The target was a DUF2977 domain-containing protein, possibly a single domain of it, with this sequence: MDNTSRVYIKTDDQGRIIRCEGEYTLPSNLDGWVLIEEGPPCDRLNLAQTHYFGGGLCTDDGIPRYKLEDVQAVARTDEEIEADRAALPKPGLSGLTARVEALEEITAAIERGLST

The starting design was a 91-residue minibinder: RTLLEQVDRSSRALDRDLRHYFRTMAKPRGGPAIIEAEIALEVLESKHLPAFQSLVARVREPELKELARRFLTVTQRVQAATEAWLARERS

Predicted complex (target, then binder):
Amino acid sequence: MDNTSRVYIKTDDQGRIIRCEGEYTLPSNLDGWVLIEEGPPCDRLNLAQTHYFGGGLCTDDGIPRYKLEDVQAVARTDEEIEADRAALPKPGLSGLTARVEALEEITAAIERGLST
Amino acid sequence: RTLLEQVDRSSRALDRDLRHYFRTMAKPRGGPAIIEAEIALEVLESKHLPAFQSLVARVREPELKELARRFLTVTQRVQAATEAWLARERS
């Protein structure tokens, strides 16, 4: 009952794990999410979004480190990660400008949400 | 790895983390929302602030330096807003 904590993940269309949420942060709608672990309450399961995957869910540059196989998270190989990294677009100054402008808009939205 | 590439990598990481935070943002009755804000502050303080403070100090090219400053400012704004919110929730 209150003796277990759950870890759910969400994948992209290639099965790469792009989100992970633990018991304290579960989304209200779990449609499309996959339960990958349930067990005694602990920081690893309750705060899974930062504690479940040692080293983080993604690399420093945002590449997913894990994929879903048979309802289990499986580490992706260095070759899989490097292939994804090589496919990333490399923006110049104009691309970085567009990114910071988008982040400024998201930041304003966060500020509004936090003031209400 | 060039400084342009480092700004690119660090800002991609910031983009992912801020979009995640925005998606999880709610104003519930205590509990998980406070924990999400505390986690967001930890990520901003341990990962993003140091990264952009370092980049701002090291980048010499004016246009890229200004972009790094804008990313740092975004990081600082979210930190400040989150700290203010937590102070209100705890008072």
């Amino acid at each position: 009952m209150d003796n277990t904590s759950r870890v759910y993940i969400k994948t992209d269309d290639q099965g790469r794990i792009i989100r992970c949420e633990g018991e304290y942060t579960l989304p209200s709608n779990l449609d499309g999410w996959v339960l990958i672990e349930e067990g005694p309450p602990c920081d690893r399961l309750n705060l899974a979004q930062t504690h479940y995957f040692g080293g983080g869910l993604c690399t420093d540059d945002g590449i997913p480190r894990y994929k879903l196989e048979d309802v289990q998270a499986v580490a992706r190989t260095d070759e899989e990660i490097e292939a994804d990294r090589a496919a990333l677009p490399k923006p110049g100054l104009s691309g970085l400008t567009a990114r910071v402008e988008a982040l400024e808009e998201i930041t304003a939205a966060i500020e509004r949400g936090l003031s209400t | 790895r060039t400084l342009l590439e480092q700004v690119d990598r660090s800002s991609r990481a910031l983009d992912r983390d801020l979009r995640h935070y925005f998606r999880t943002m709610a104003k519930p009755r205590g509990g998980p929302a406070i924990i999400e804000a505390e986690i967001a502050l930890e990520v901003l303080e341990s990962k993003h602030l140091p990264a952009f403070q370092s980049l701002v100090a090291r980048v010499r090219e004016p246009e890229l330096k200004e972009l790094a400053r804008r990313f740092l400012t975004v990081t600082q704004r979210v930190q400040a807003a989150t700290e203010a919110w937590l102070a209100r929730e705890r008072s």

The site had two parts. A target helix running from Leu93 to Ser115 presented hydrophobic side chains and the charged Arg99, Glu104 and Glu111 to binder helices 1 and 3. Target loops carrying Tyr24, Thr25, Leu47, Gln49 and Asp61 lay against binder helices 1 and 2. Binding was never measured, and all structures and outcomes described here were computed predictions. Each trial was made on the current lead, the best design up to that point, and compared with it.

In trial 1, the Asp15 to Glu variant looked, as modelled, like neither a better nor a worse binder than the starting design. Asp15, in binder helix 1, rested against target Leu103. Glutamate, one methylene longer, kept that contact and formed a salt bridge with target Arg99. That arginine was already paired with binder Asp8, so a second acidic partner may have had little to add.

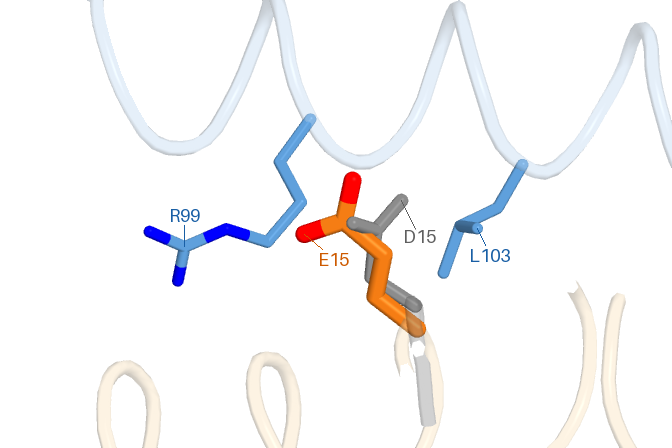
Asp15 to Glu beside target Arg99 and Leu103, with the old side chain in gray, the new one in orange and target residues in blue. These views use one predicted model apiece and draw its polar contacts as dashes; the text goes by what most predictions agree on, which may be fewer bonds.

In trial 2, the Leu64 to Phe variant showed unchanged predicted binding. Leu64, in binder helix 3, touched target Leu93, and the larger ring reached target Leu96 as well. Binder Val7 and Leu67 already covered Leu96, which may have made the additional hydrophobic contact redundant.

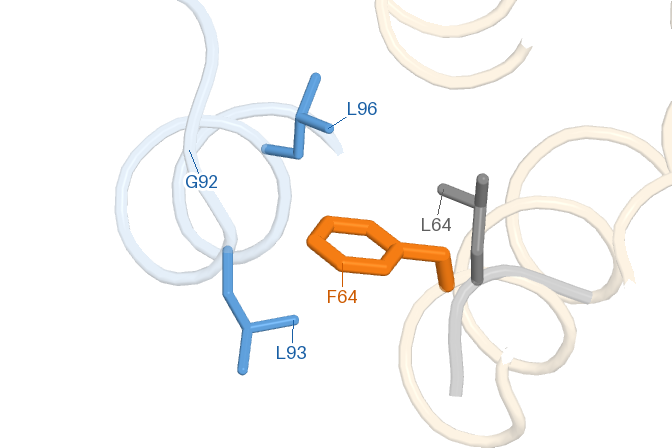
Leu64 to Phe, with target Gly92, Leu93 and Leu96.

Trial 3 swapped Arg88 to Tyr, and computed binding held steady versus the current lead. Near the end of binder helix 3, Arg88 had donated a hydrogen bond to the backbone of target Leu114, whereas tyrosine found no lasting partner. Several distant contacts also shifted. The hydrogen bond appeared dispensable.

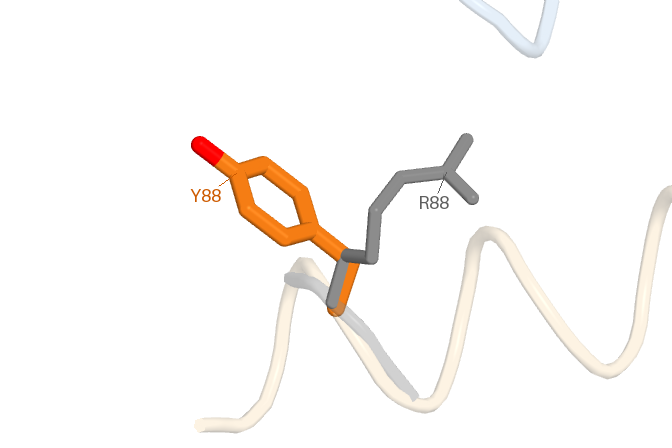
Arg88 to Tyr, with the old binder overlaid on the new pose and no target residue near enough to draw.

After trial 4, which combined Asp15 to Ser, Phe22 to Val and Leu67 to Tyr, binding to the target was predicted to be unchanged. In binder helix 1, Ser15 retained target Leu103 and added Arg99, while Val22 retained target Ile110 and exchanged Ala109 for Ile106. In helix 3, Tyr67 kept the leucine's contacts with target Leu93, Leu96 and Thr97, reached Val100 and hydrogen-bonded to Thr97. This trial alone could not distinguish three neutral swaps from effects that cancelled.

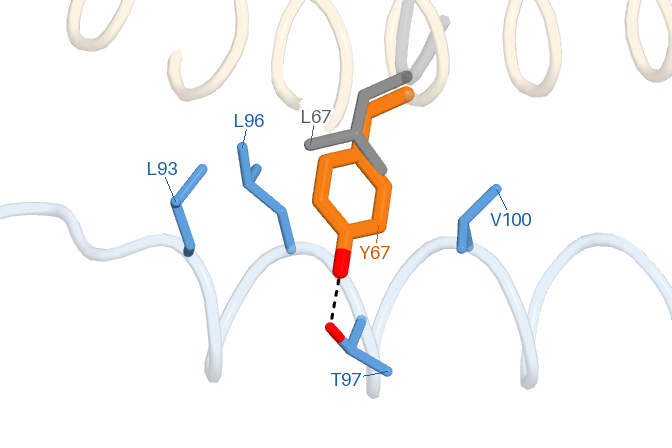
Leu67 to Tyr, one of the three swaps, with target Leu93, Leu96, Thr97 and Val100.

The Arg9 to Gln variant of trial 5 looked no better and no worse than the current lead in predicted binding. Arg9, in binder helix 1, formed a salt bridge with target Asp61 but also lay near the positive charge of target Arg85. Glutamine stayed against Asp61 without carrying a charge. Removing an attraction and a repulsion together may have left the balance about even.

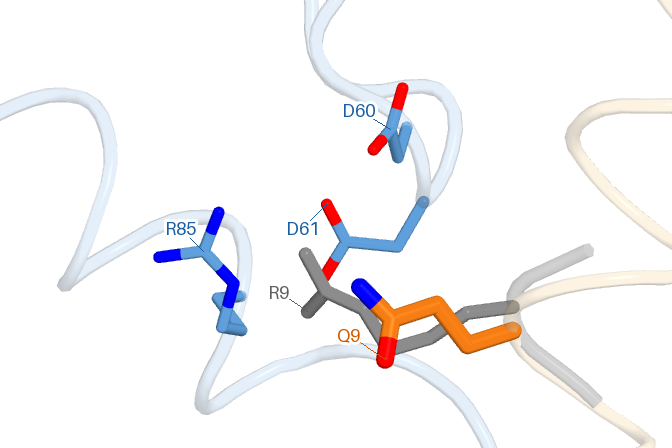
Arg9 to Gln, with target Asp60, Asp61 and Arg85.

In trial 6, the variant carrying Leu67 to Tyr alone showed no change in modelled binding. Tyrosine again added a contact with target Val100 and a hydrogen bond to Thr97. Nearby, binder Phe71 gained target Leu96 while binder Leu64 lost target Leu93, suggesting that the ring redistributed the packing without improving it. The other two swaps of trial 4 therefore also appeared neutral as a pair.

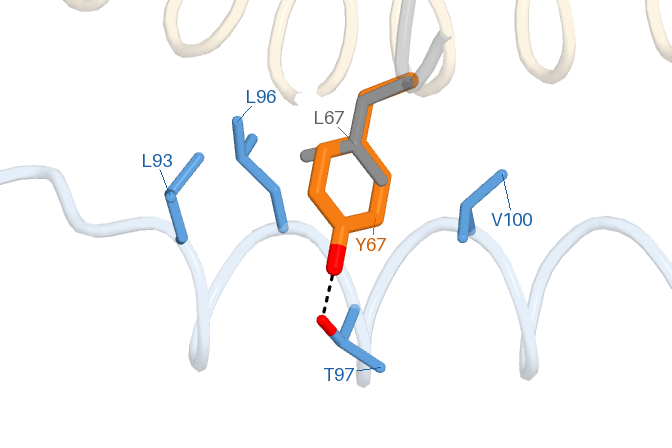
Leu67 to Tyr alone, among target Leu93, Leu96, Thr97 and Val100.

With Tyr21 to Gly in trial 7, predicted binding stayed level with the current lead. Tyr21, in binder helix 1, had leaned on target Ile110. Glycine made no stable contact, and neighboring Phe22 lost target Ala109 and Ile110, although binder Arg23 gained a salt bridge with target Glu21. The contacts did not clearly explain why the lost packing was tolerated.

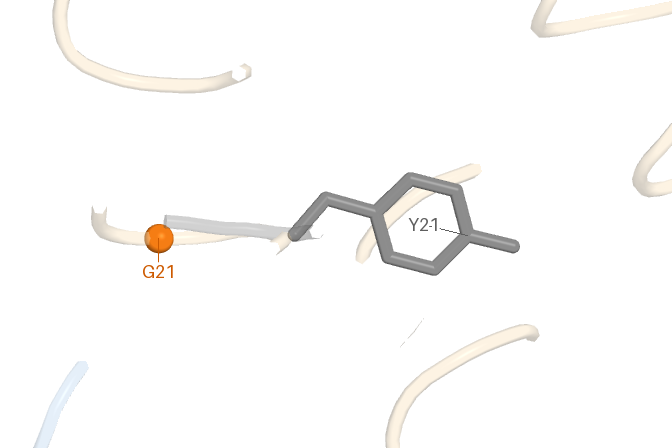
Tyr21 to Gly, with the old binder superimposed on the new pose and no target residue within drawing range.

Binding to the target after Arg9 to Thr, in trial 8, was predicted to improve. Threonine gave up both the salt bridge with target Asp61 and the repulsion from target Arg85, and it settled against Asp60 and Asp61. Charge removal alone was an unlikely explanation, because glutamine had done the same without benefit. The short, branched side chain may have fitted this acidic loop more closely. This variant became the current lead.

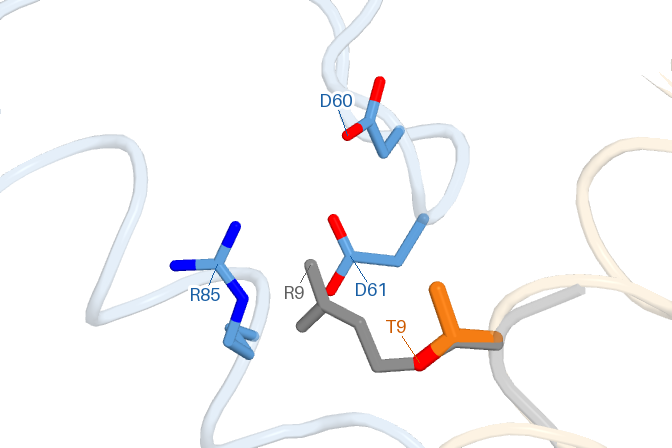
Arg9 to Thr, with target Asp60, Asp61 and Arg85.

In trial 9, the Ile35 to Ala variant looked like a worse binder than the current lead in the prediction. Ile35, in binder helix 2, lay against target Tyr24 and Leu47, whereas alanine only grazed Leu47. A single methyl group probably left this hydrophobic patch poorly covered, and Ile35 was retained.

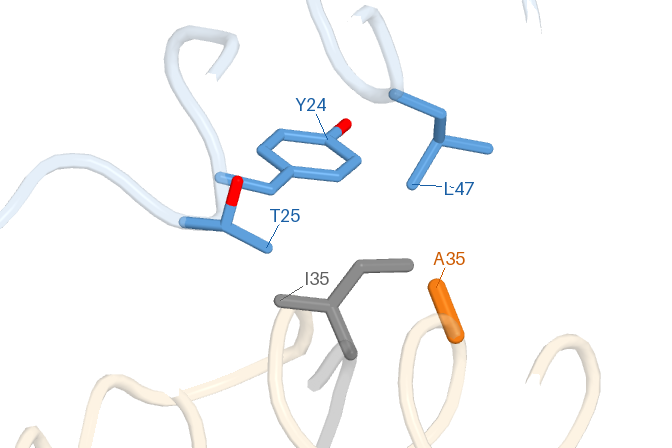
Ile35 to Ala, with target Tyr24, Thr25 and Leu47.

In trial 10, the Pro28 to Leu variant showed much better predicted binding. Pro28, in the loop between binder helices 1 and 2, had made no persistent contact, while leucine reached target Tyr24, Thr25 and Leu47. Binder His20 also gained a hydrogen bond to target Thr50 and binder Thr24 met target Gln49, although binder Met25 lost its contacts with the far end of the target helix. The gain plausibly came from burying more of the patch implicated in trial 9, though freeing the loop from proline's constraint may have contributed. Leu28 was carried forward with Thr9.

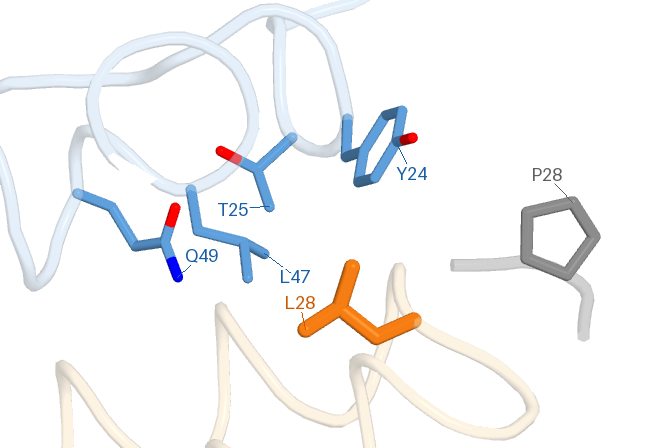
Pro28 to Leu, with the old binder overlaid on the new pose, beside target Tyr24, Thr25, Leu47 and Gln49.

Trial 11 combined Arg16 to Ile, His20 to Gln and Gly31 to Arg, and computed binding improved over the current lead. In binder helix 1, Ile16 kept target Gly62 but lost Cys58, and Gln20 kept target Gln49 but lost the hydrogen bond to Thr50. In helix 2, Arg31 formed a salt bridge with target Asp43, where glycine had made no stable contact. New polar links also joined binder Arg23, Thr24 and Lys47 to target Glu21, Gln49 and the Asp60 backbone, respectively. No single swap could be credited, and all three entered the current lead.

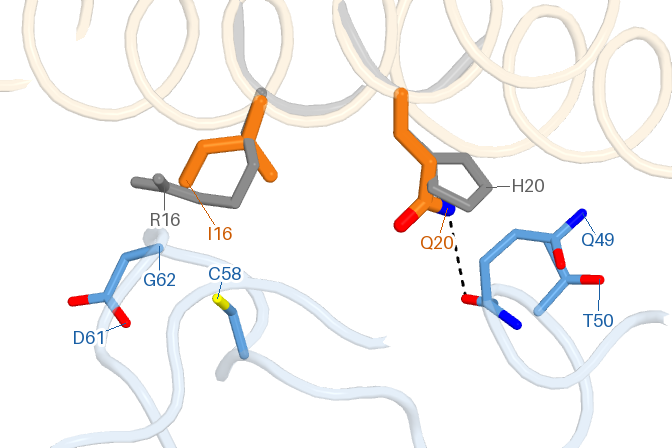
Arg16 to Ile and His20 to Gln, with target Gln49, Thr50, Cys58, Asp61 and Gly62.

After Leu67 to Lys in trial 12, binding to the target was expected to be unchanged. Lysine lost the leucine's contacts with target Leu93 and Leu96 but stayed against Thr97 and hydrogen-bonded to it. Together with the tyrosine result, this suggested a tolerant position where a polar contact could stand in for some hydrophobic packing.

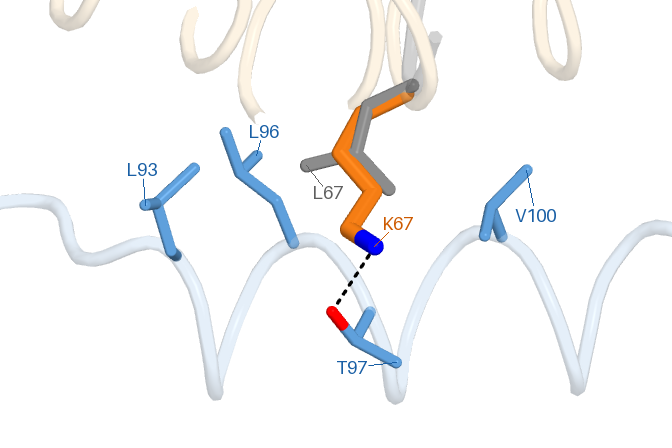
Leu67 to Lys, with target Leu93, Leu96, Thr97 and Val100.

The Arg31 to Ala variant of trial 13 looked, as modelled, like a binder on a par with the current lead. Alanine removed the salt bridge with target Asp43, while binder Gln20 gained a hydrogen bond to target Glu21. Unless that bond compensated, the Arg31 salt bridge was probably not the main source of the gain in trial 11. The current lead kept Arg31.

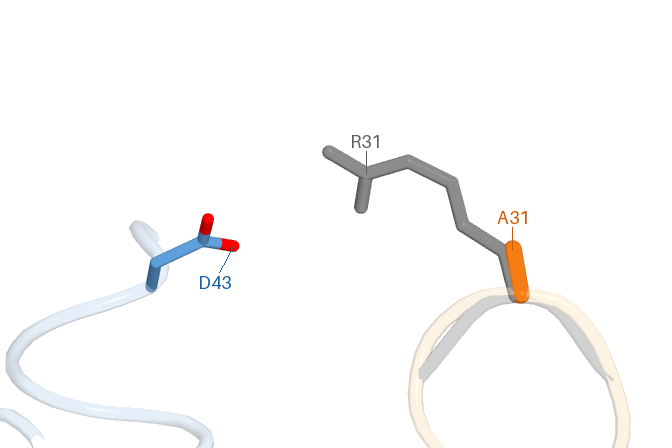
Arg31 to Ala, with target Asp43.

In trial 14, the Glu5 to Trp variant showed about the same predicted binding. Glu5, early in binder helix 1, touched only target Pro91, whereas tryptophan spread across target Leu88, Lys90 and Pro91. A large ring laid on this loop may have remained too exposed to solvent to contribute much.

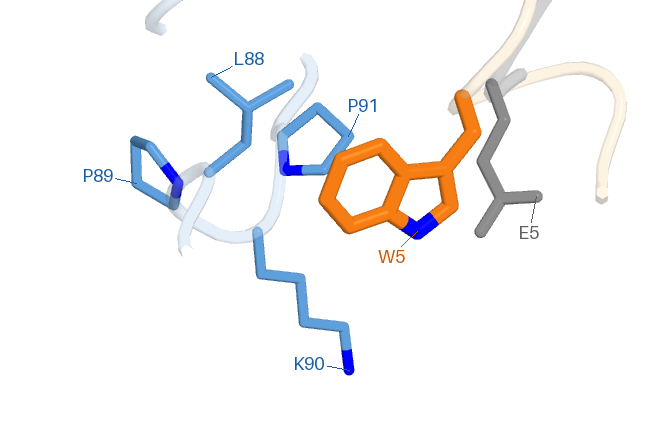
Glu5 to Trp, with target Leu88, Pro89, Lys90 and Pro91.

Trial 15 swapped Ile35 to Tyr, and modelled binding held steady versus the current lead. By this stage Ile35 touched only target Leu47, and tyrosine preserved that contact while adding target His51. Binder Ile39 gained target Thr50, but binder Thr24 lost its hydrogen bond to target Gln49. Read alongside the alanine result on an earlier lead, this suggested that position 35 needed enough bulk to cover Leu47 and gained little from more.

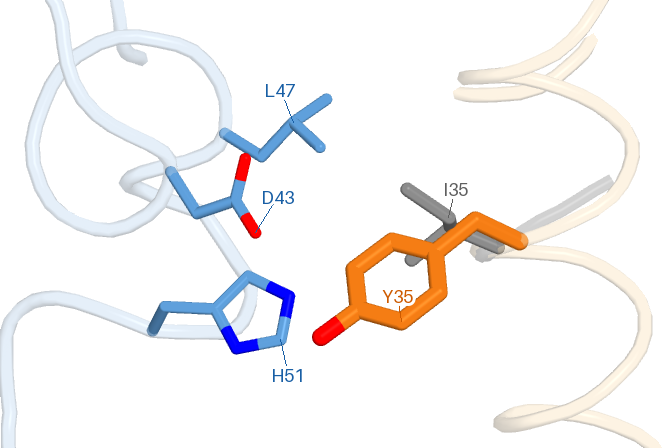
Ile35 to Tyr, with target Asp43, Leu47 and His51.

Binding to the target after Ser11 to Asn, in trial 16, was computed to be unchanged. Ser11, in binder helix 1, had hydrogen-bonded to target Arg99, whereas asparagine only brushed target Leu96, Arg99 and Leu103. Binder Asp8 also lost its backbone hydrogen bond to Arg99 but kept its salt bridge, which may have been enough to hold the arginine in place.

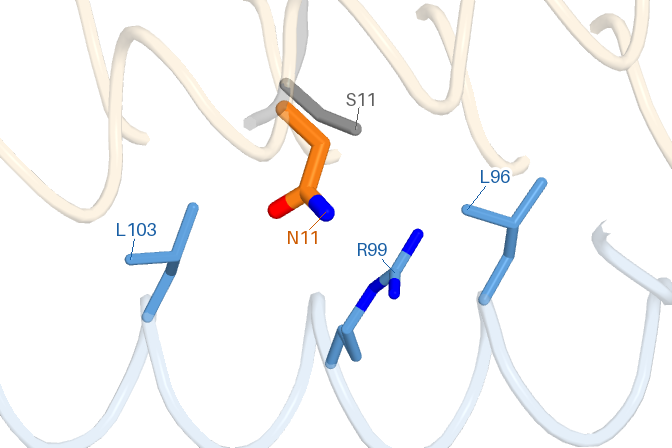
Ser11 to Asn, with target Leu96, Arg99 and Leu103.

The best design overall was that of trial 11, which carried Arg9 to Thr, Arg16 to Ile, His20 to Gln, Pro28 to Leu and Gly31 to Arg. It ranked far above the starting design in predicted binding, and its interface was modelled with confidence.

Its sequence was: RTLLEQVDTSSRALDIDLRQYFRTMAKLRGRPAIIEAEIALEVLESKHLPAFQSLVARVREPELKELARRFLTVTQRVQAATEAWLARERS

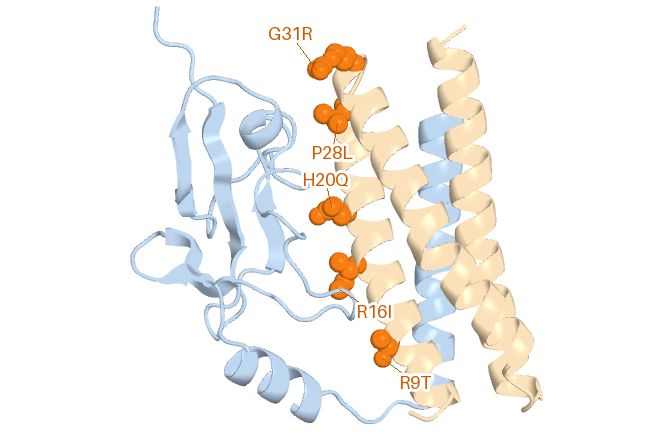
The whole final complex, with the target in pale blue, the binder in pale orange and side chains that differ from the start as orange spheres.

The predictions most clearly favored hydrophobic coverage of the target patch formed by Tyr24, Thr25 and Leu47, with leucine at binder position 28 and a bulky residue such as isoleucine or tyrosine at 35. Beside target Asp60 and Asp61, they preferred threonine at position 9 to the longer arginine or glutamine. They also favored Ile16, Gln20 and Arg31 as a set, although alanine served about as well at 31.

Along the target helix, the best design placed binder Val7, Leu14, Leu18, Phe71, Val74 and Trp85 against the hydrophobic face, and paired binder Asp8, Arg70 and Arg77 with target Arg99, Glu104 and Glu111, respectively. These positions were never varied, so their importance was inferred from contacts alone. The main choices to avoid, according to the predictions, were a side chain as small as alanine at 35 and proline at 28. Larger aromatic residues at 5, 64 and 67 and a second salt bridge to target Arg99 added contacts without improving predicted binding.